Substitutions in a nanobody directed at GroES

The chosen site on GroES, a bacterial co-chaperonin, posed a problem of mixed chemistry: aliphatic side chains lay among acidic and basic ones, so a binder had to cover nonpolar surface while accommodating charges of both signs. No binding was measured, and every structure and effect described here came from computational prediction.

The target sequence was: MRIRPMYDRVVVRRLPVETKTSGGIVIPDKSAGKSTRGEVLAVGPGKLLDDGTTATLAVKTGDQVLFGEYAGTEISLDGDKVLIIKEQDILAVVEEDVEQEKAA

The starting nanobody was: QVQLQESGGGLVQAGGSLRLSCAASGSISGDGEMTWYRQAPGKQREWVATMITPDLMFYASSVEGRFTLSRDNAKNTVYLQMNSLKPEDTAVYYCNLLDKNREYWGQGTQVTVSS

Structure prediction before any mutation:
Amino acid sequence: MRIRPMYDRVVVRRLPVETKTSGGIVIPDKSAGKSTRGEVLAVGPGKLLDDGTTATLAVKTGDQVLFGEYAGTEISLDGDKVLIIKEQDILAVVEEDVEQEKAA
Amino acid sequence: QVQLQESGGGLVQAGGSLRLSCAASGSISGDGEMTWYRQAPGKQREWVATMITPDLMFYASSVEGRFTLSRDNAKNTVYLQMNSLKPEDTAVYYCNLLDKNREYWGQGTQVTVSS
């Protein structure tokens, strides 16, 4: 089975909240709510504009993205979940510290 | 405690095939998300494919149609079948498990595709 998002929607899997402590102790995150960081698994064909053209999405598969705790809609498949978010509700793309962006 | 072990890397000529394995020791309860990443020298780590469930899988556009995920539940192993390999596929391949908000990484296996 495949999920193909429509229009300007993006399929995202939530990534865990990254915690770092001396000694490697994992901080319990139950009170922190859902993670606000995810990885893009699929992107829609783009937003349909009033003139009939399609605006391509700014995010691509494999991007790590930030979003609000309540953004999007979770789709549950027997205990595992993916999140479907409109592009406009994605706050940022997380970029690694690598110089190859200048070469593109 | 879960540990991941990749295997199946090696040297292959362009157009060839390899099958990578990611074996988990410990409980992976069938609900963990398995992801393959790859990293070539001097480049950012690149997402390759994710298995959310055995019936729900996603692939990067650069590998779709050539790479296939599968799982052997009896062995707690996820496979990445890589066909029609290109020199651009040369990288260290890492498997990643996200299980109950815990993320685990393998140590990587080298795949080298010669032209």

Residues are numbered sequentially along each chain rather than by an antibody scheme. Initially, the binder's CDR2 lay against Ile3, Val11 and Leu41 of the target, while CDR1 and the framework engaged its Arg13 and Glu39. Each step altered the best design so far and was compared with it. Substituted residues always belong to the binder, and their contact partners to the target.

The first step changed aspartate 55 to serine and methionine 57 to isoleucine in CDR2. Asp55 had formed a backbone-to-backbone hydrogen bond with Met1, which Met57 only grazed. The pair appeared to improve predicted binding and was retained. Ser55 kept the bond, whereas Ile57 made no lasting contact. Removing a negative charge near the target's acidic Asp78 may have helped, although neither substitution was tested alone.

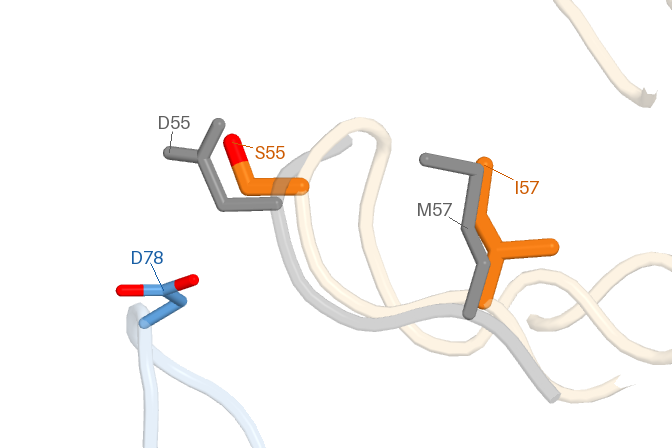
Aspartate 55 to serine and methionine 57 to isoleucine near target Asp78, with old side chains gray, new ones orange and target residues blue. The close-ups each come from a single predicted structure, whose polar contacts are dashed; the discussion ignores those that don't recur across predictions.

Next came leucine 56 to isoleucine and isoleucine 57 to aspartate. Leu56 had rested against Ile3 and Leu77, while Ile57 had no steady partner. Their predicted effect was to weaken binding, and they were discarded. Ile56 additionally reached Met1 and Asp80, and the Asp57 backbone bonded to Met1, but the binder's Ile52 lost Arg13. Branching nearer the backbone at 56, or the added charge, may have shifted the loop.

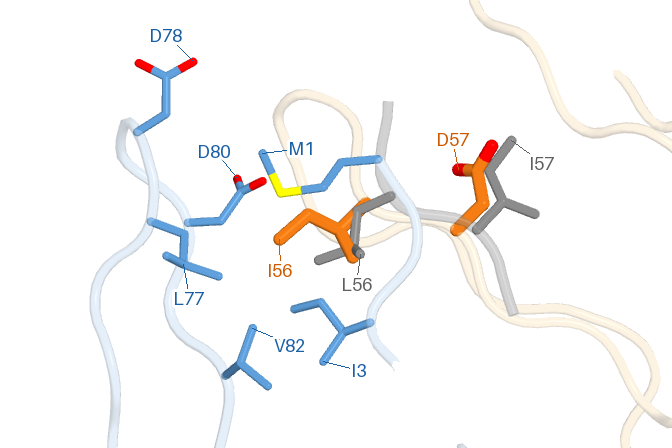
Leucine 56 to isoleucine and isoleucine 57 to aspartate, with target Met1, Ile3, Leu77 and Asp80.

The third step combined threonine 50 to glutamate with serine 55 to methionine. Thr50 had contacted Arg13 and Leu41, and Ser55 had bonded to Met1. In this variant the modelled interaction was greatly weakened, and the pair was rejected. No reliable binding geometry emerged. A carboxylate crowded against Leu41 was a plausible cause, though the methionine could have contributed.

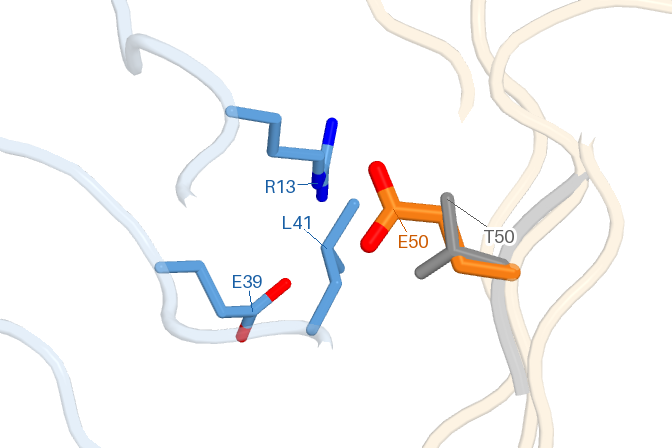
Threonine 50 to glutamate, overlaid on the earlier pose, with target Arg13, Glu39 and Leu41.

Glutamate 33 to aspartate in CDR1 was then paired with isoleucine 52 to phenylalanine in CDR2. Glu33 had formed a salt bridge with Arg13 close to the like-charged Asp80, and Ile52 had touched Arg13, Leu41, Asp80 and Val82. Given these substitutions, predicted binding dropped sharply, and neither was kept. Asp33 preserved the salt bridge, but Phe52 lost Asp80 and Val82, suggesting that a rigid ring fitted this space poorly.

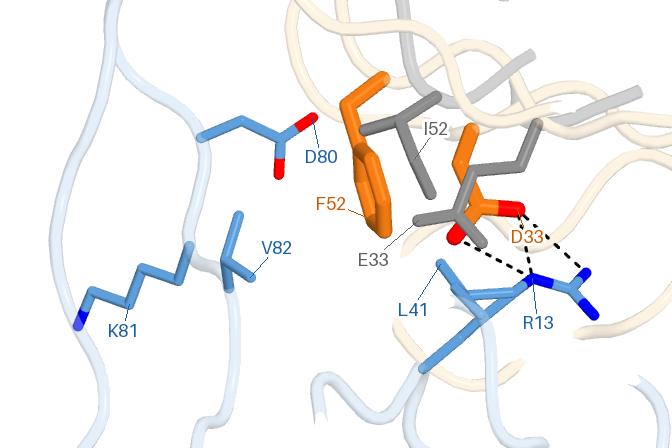
Isoleucine 52 to phenylalanine and glutamate 33 to aspartate, with target Arg13, Leu41, Asp80 and Val82.

The fifth step changed phenylalanine 58 to histidine in CDR2 and asparagine 101 to isoleucine in CDR3. Phe58 had covered Ile3, Val11, Leu41 and Ala42, whereas Asn101 merely brushed Pro16. Were the binder to take on both, the expected result would be a large loss of binding, so they were dropped. The complex could not be placed with confidence, perhaps because the smaller, more polar imidazole suited that hydrophobic patch badly.

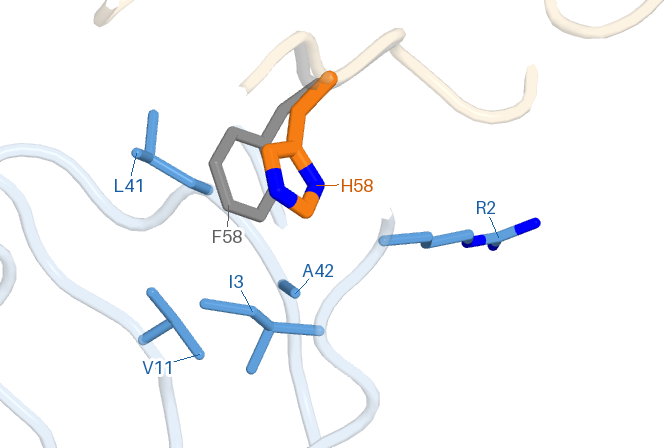
Phenylalanine 58 to histidine, overlaid on the earlier pose, with target Ile3, Val11, Leu41 and Ala42.

Arginine 102 to glutamate reversed a CDR3 charge that had no stable partner. It appeared to have essentially no effect on predicted binding and was not adopted. Glu102 also stayed clear of the target, which probably explained the indifference.

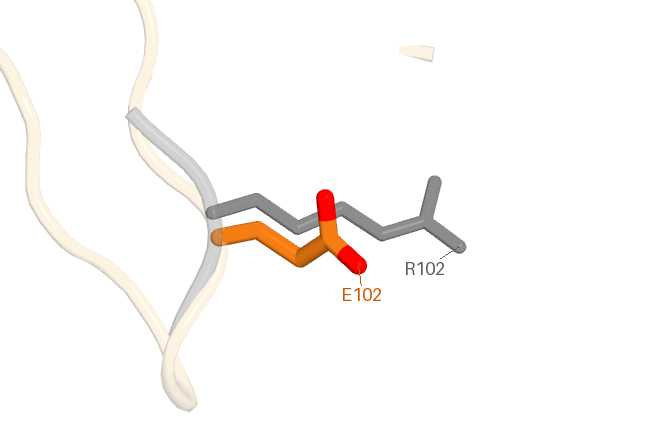
Arginine 102 to glutamate, with no target residue near enough to draw.

The seventh step changed glutamate 33 to glutamine and glutamate 103 to glutamine. Glu33 had paired with Arg13 beside Asp80, and Glu103, in CDR3, had leaned on Pro16. What the two did to modelled binding was strengthen it, and both were carried forward. Gln33 hydrogen-bonded to Arg13, and Gln103 still met Pro16. Relief of repulsion from Asp80 may have outweighed the lost salt bridge, but the two contributions were not separated.

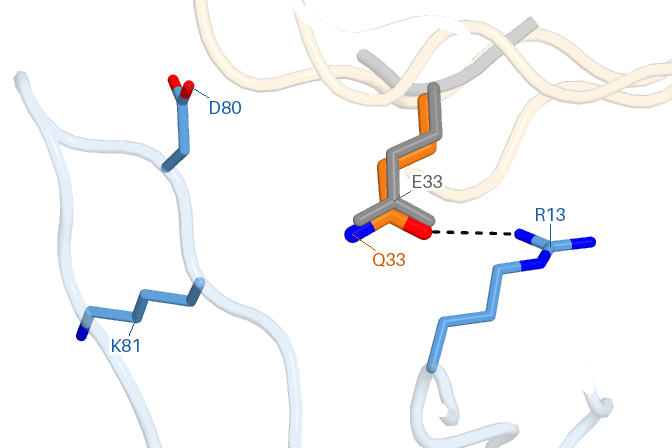
Glutamate 33 to glutamine, with target Arg13, Asp80 and Lys81.

Isoleucine 28 to valine shortened a CDR1 side chain lacking any persistent contact. In this variant the predicted interaction was preserved, and the best design so far stood. Val28 likewise remained outside the interface, and a new hydrogen bond from the binder's Thr53 to Asp78 brought no evident benefit.

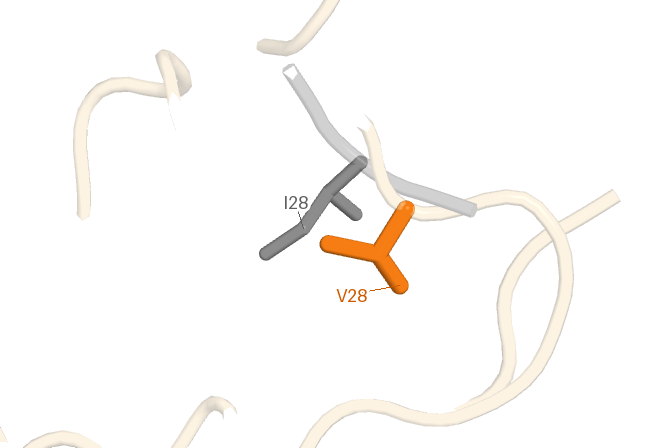
Isoleucine 28 to valine, with the old binder overlaid on the new pose and no target residue in range.

Asparagine 101 to isoleucine was then tried alone, at a residue that skimmed Pro16 and Asp29. Computed binding stayed about level, and asparagine was kept. Ile101 made the same marginal contacts, which pointed to His58 as the likelier cause of the loss in the fifth step.

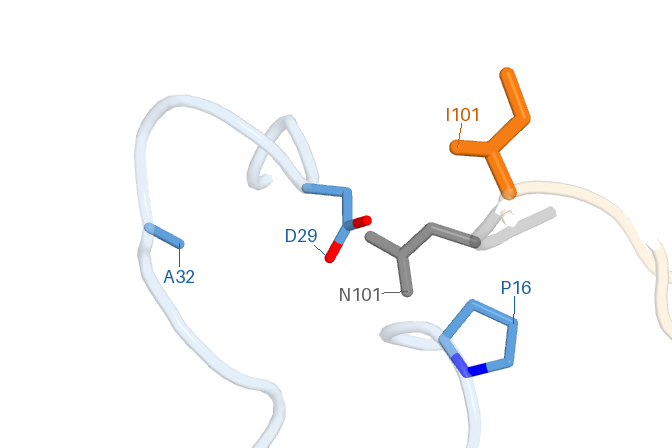
Asparagine 101 to isoleucine, with target Pro16, Asp29 and Ala32.

The tenth step introduced threonine 50 to proline and serine 55 to glutamate, replacing the residues that met Arg13 and Leu41, and Met1, respectively. Adopting both would, by prediction, cost much of the binding, and they were rejected. No dependable pose was found. Proline may have distorted the binder's strand, or glutamate may have restored an unwelcome charge near the target's aspartates.

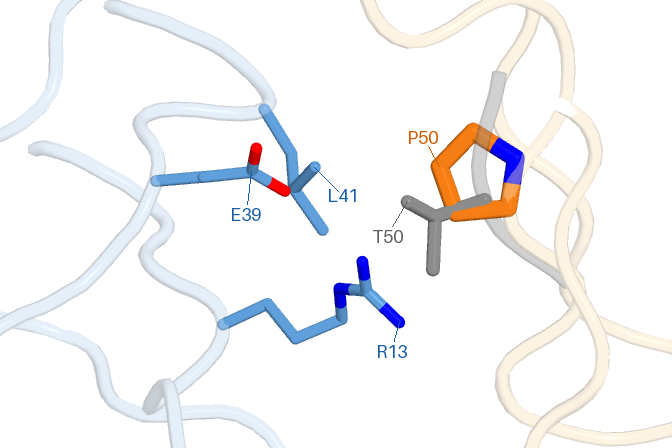
Threonine 50 to proline, with target Arg13, Glu39 and Leu41.

Threonine 53 to phenylalanine in CDR2 accompanied phenylalanine 58 to tyrosine. Thr53 had scarcely reached Asp80, while Phe58 lay on the hydrophobic patch. The pair appeared to leave predicted binding much as it was and was not retained. Phe53 only grazed Gly79 and Asp80. Tyr58 kept Val11, Leu41 and Ala42, met Arg2 and hydrogen-bonded to the Ile3 backbone. The binder's Pro54 and Ser55 gained contacts with Asp80, but its Ile52 lost Arg13 and Leu41, so gains and losses may have cancelled.

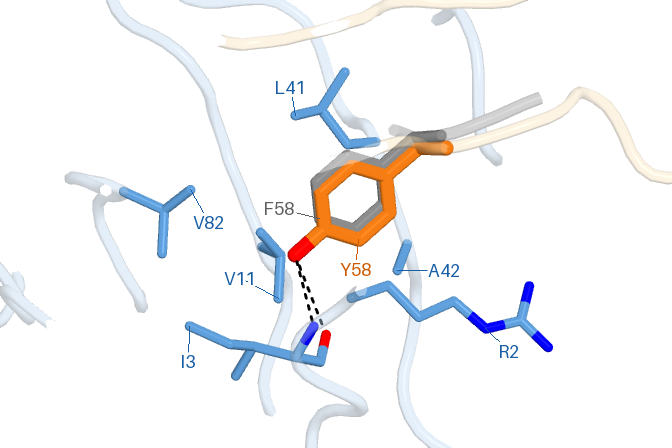
Phenylalanine 58 to tyrosine, with target Arg2, Ile3, Val11, Leu41 and Ala42.

The twelfth step changed phenylalanine 58 to aspartate and asparagine 101 to methionine, the former residue central to the patch and the latter barely reaching Pro16 and Asp29. Their computed effect was to weaken binding severely, and both were discarded. The binder had no trustworthy placement, most likely because a short, charged side chain could not replace a ring against nonpolar surface.

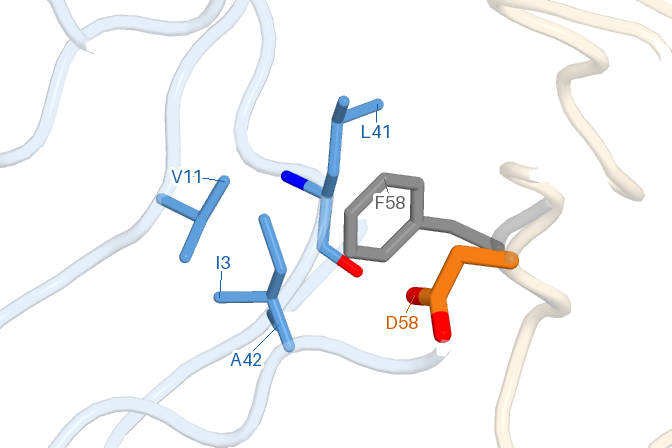
Phenylalanine 58 to aspartate, overlaid on the earlier pose, with target Ile3, Val11, Leu41 and Ala42.

Threonine 53 to serine removed a methyl group from a residue in slight contact with Asp80. In this variant the modelled interaction was strengthened, and the substitution was kept. Ser53 hydrogen-bonded to Asp80, presumably because its less hindered hydroxyl could turn toward the carboxylate.

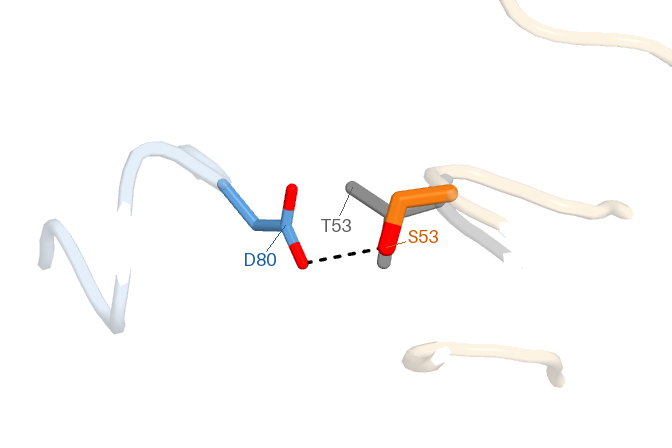
Threonine 53 to serine, with target Asp80.

Leucine 56 to isoleucine was next combined with asparagine 101 to glutamine. Leu56 had lain against Ile3 and Asp80, and Asn101 had brushed Pro16. With these substitutions predicted binding fell, and they were set aside. Gln101 remained peripheral, while Ile56 moved to Met1 and Leu77. The binder's Ser55 gained a bond to Asp78, but its Ser53 lost the bond to Asp80 and its Asp31 approached that like charge. As in the second step, isoleucine may have displaced the loop.

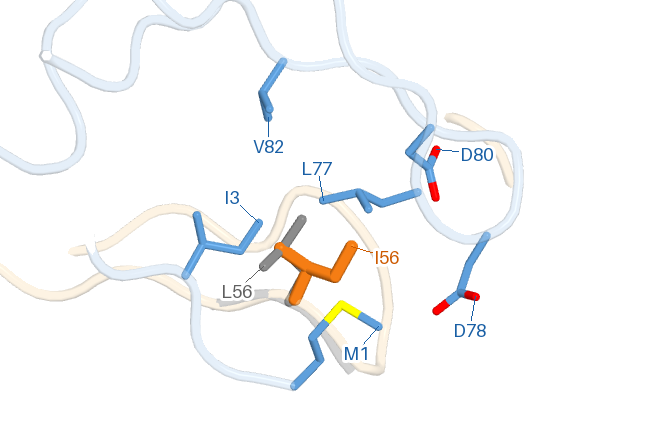
Leucine 56 to isoleucine, with target Met1, Ile3, Leu77 and Asp80.

The fifteenth step changed phenylalanine 58 to leucine and leucine 98 to lysine. Phe58 had occupied the hydrophobic patch, and Leu98, in CDR3, had pressed against Pro16. Were both made, a large loss of binding would be expected, and neither was adopted. The pose became uncertain. Leucine may have covered too little of the patch, or lysine may have brought charge into a nonpolar contact.

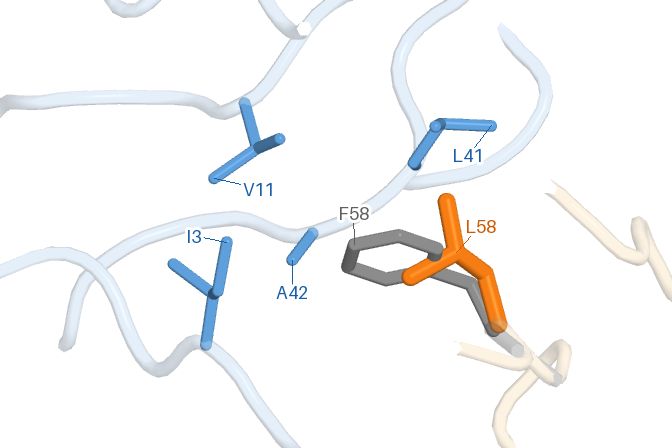
Phenylalanine 58 to leucine, overlaid on the earlier pose, with target Ile3, Val11, Leu41 and Ala42.

Phenylalanine 58 to tyrosine was then paired with leucine 98 to arginine, again altering the partners of the patch and Pro16. The combination appeared to impair predicted binding greatly and was rejected. No convincing complex resulted. Because Tyr58 had been tolerated in the eleventh step, suspicion fell on Arg98, a bulky cation on a face where the target already presented Arg13.

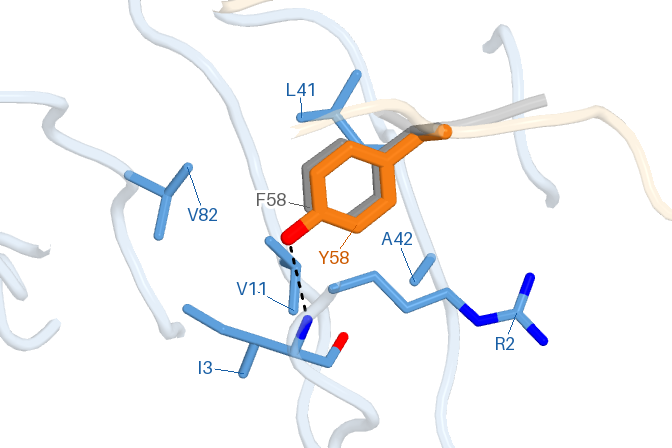
Phenylalanine 58 to tyrosine, with target Arg2, Ile3, Val11, Leu41 and Ala42.

The best design overall came from the thirteenth step and carried Gln33, Ser53, Ser55, Ile57 and Gln103. Its interface was modelled confidently, and its predicted binding far exceeded that of the starting nanobody.

Its sequence was: QVQLQESGGGLVQAGGSLRLSCAASGSISGDGQMTWYRQAPGKQREWVATMISPSLIFYASSVEGRFTLSRDNAKNTVYLQMNSLKPEDTAVYYCNLLDKNRQYWGQGTQVTVSS

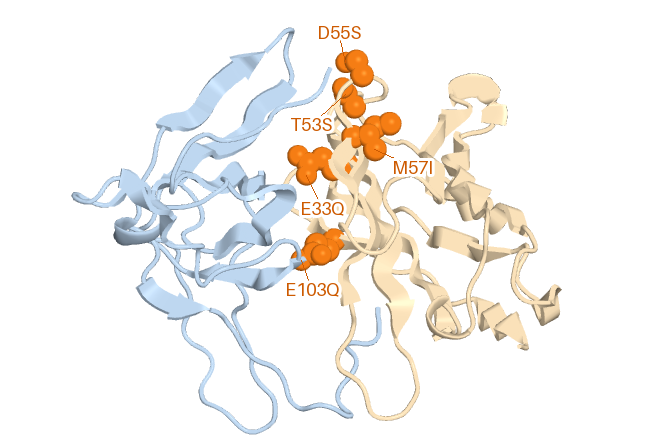
The final complex, with the target pale blue, the binder pale orange and side chains differing from the start as orange spheres.

The predictions favored an aromatic ring, phenylalanine or possibly tyrosine, at binder position 58 over the target's Ile3, Val11, Leu41 and Ala42, supported by the binder's Thr50, Ile52 and Leu56, with Leu98 against the target's Pro16. They favored neutral hydrogen-bonding groups toward the target's charges: Gln33, Thr35 and Tyr37 for Arg13, and Ser53 for Asp80. Framework contacts, never varied, completed the interface, with Tyr37 and Trp47 at the target's Glu39, Gln44 at its Glu96 backbone and Glu64 at its Arg2. Binder positions 28, 101 and 102 seemed to matter little. On evidence from paired substitutions, the predictions argued against acidic residues near the target's Asp78 and Asp80, and against glutamate or proline at binder position 50, phenylalanine at 52, isoleucine at 56, smaller or charged residues at 58, and positive charge at 98.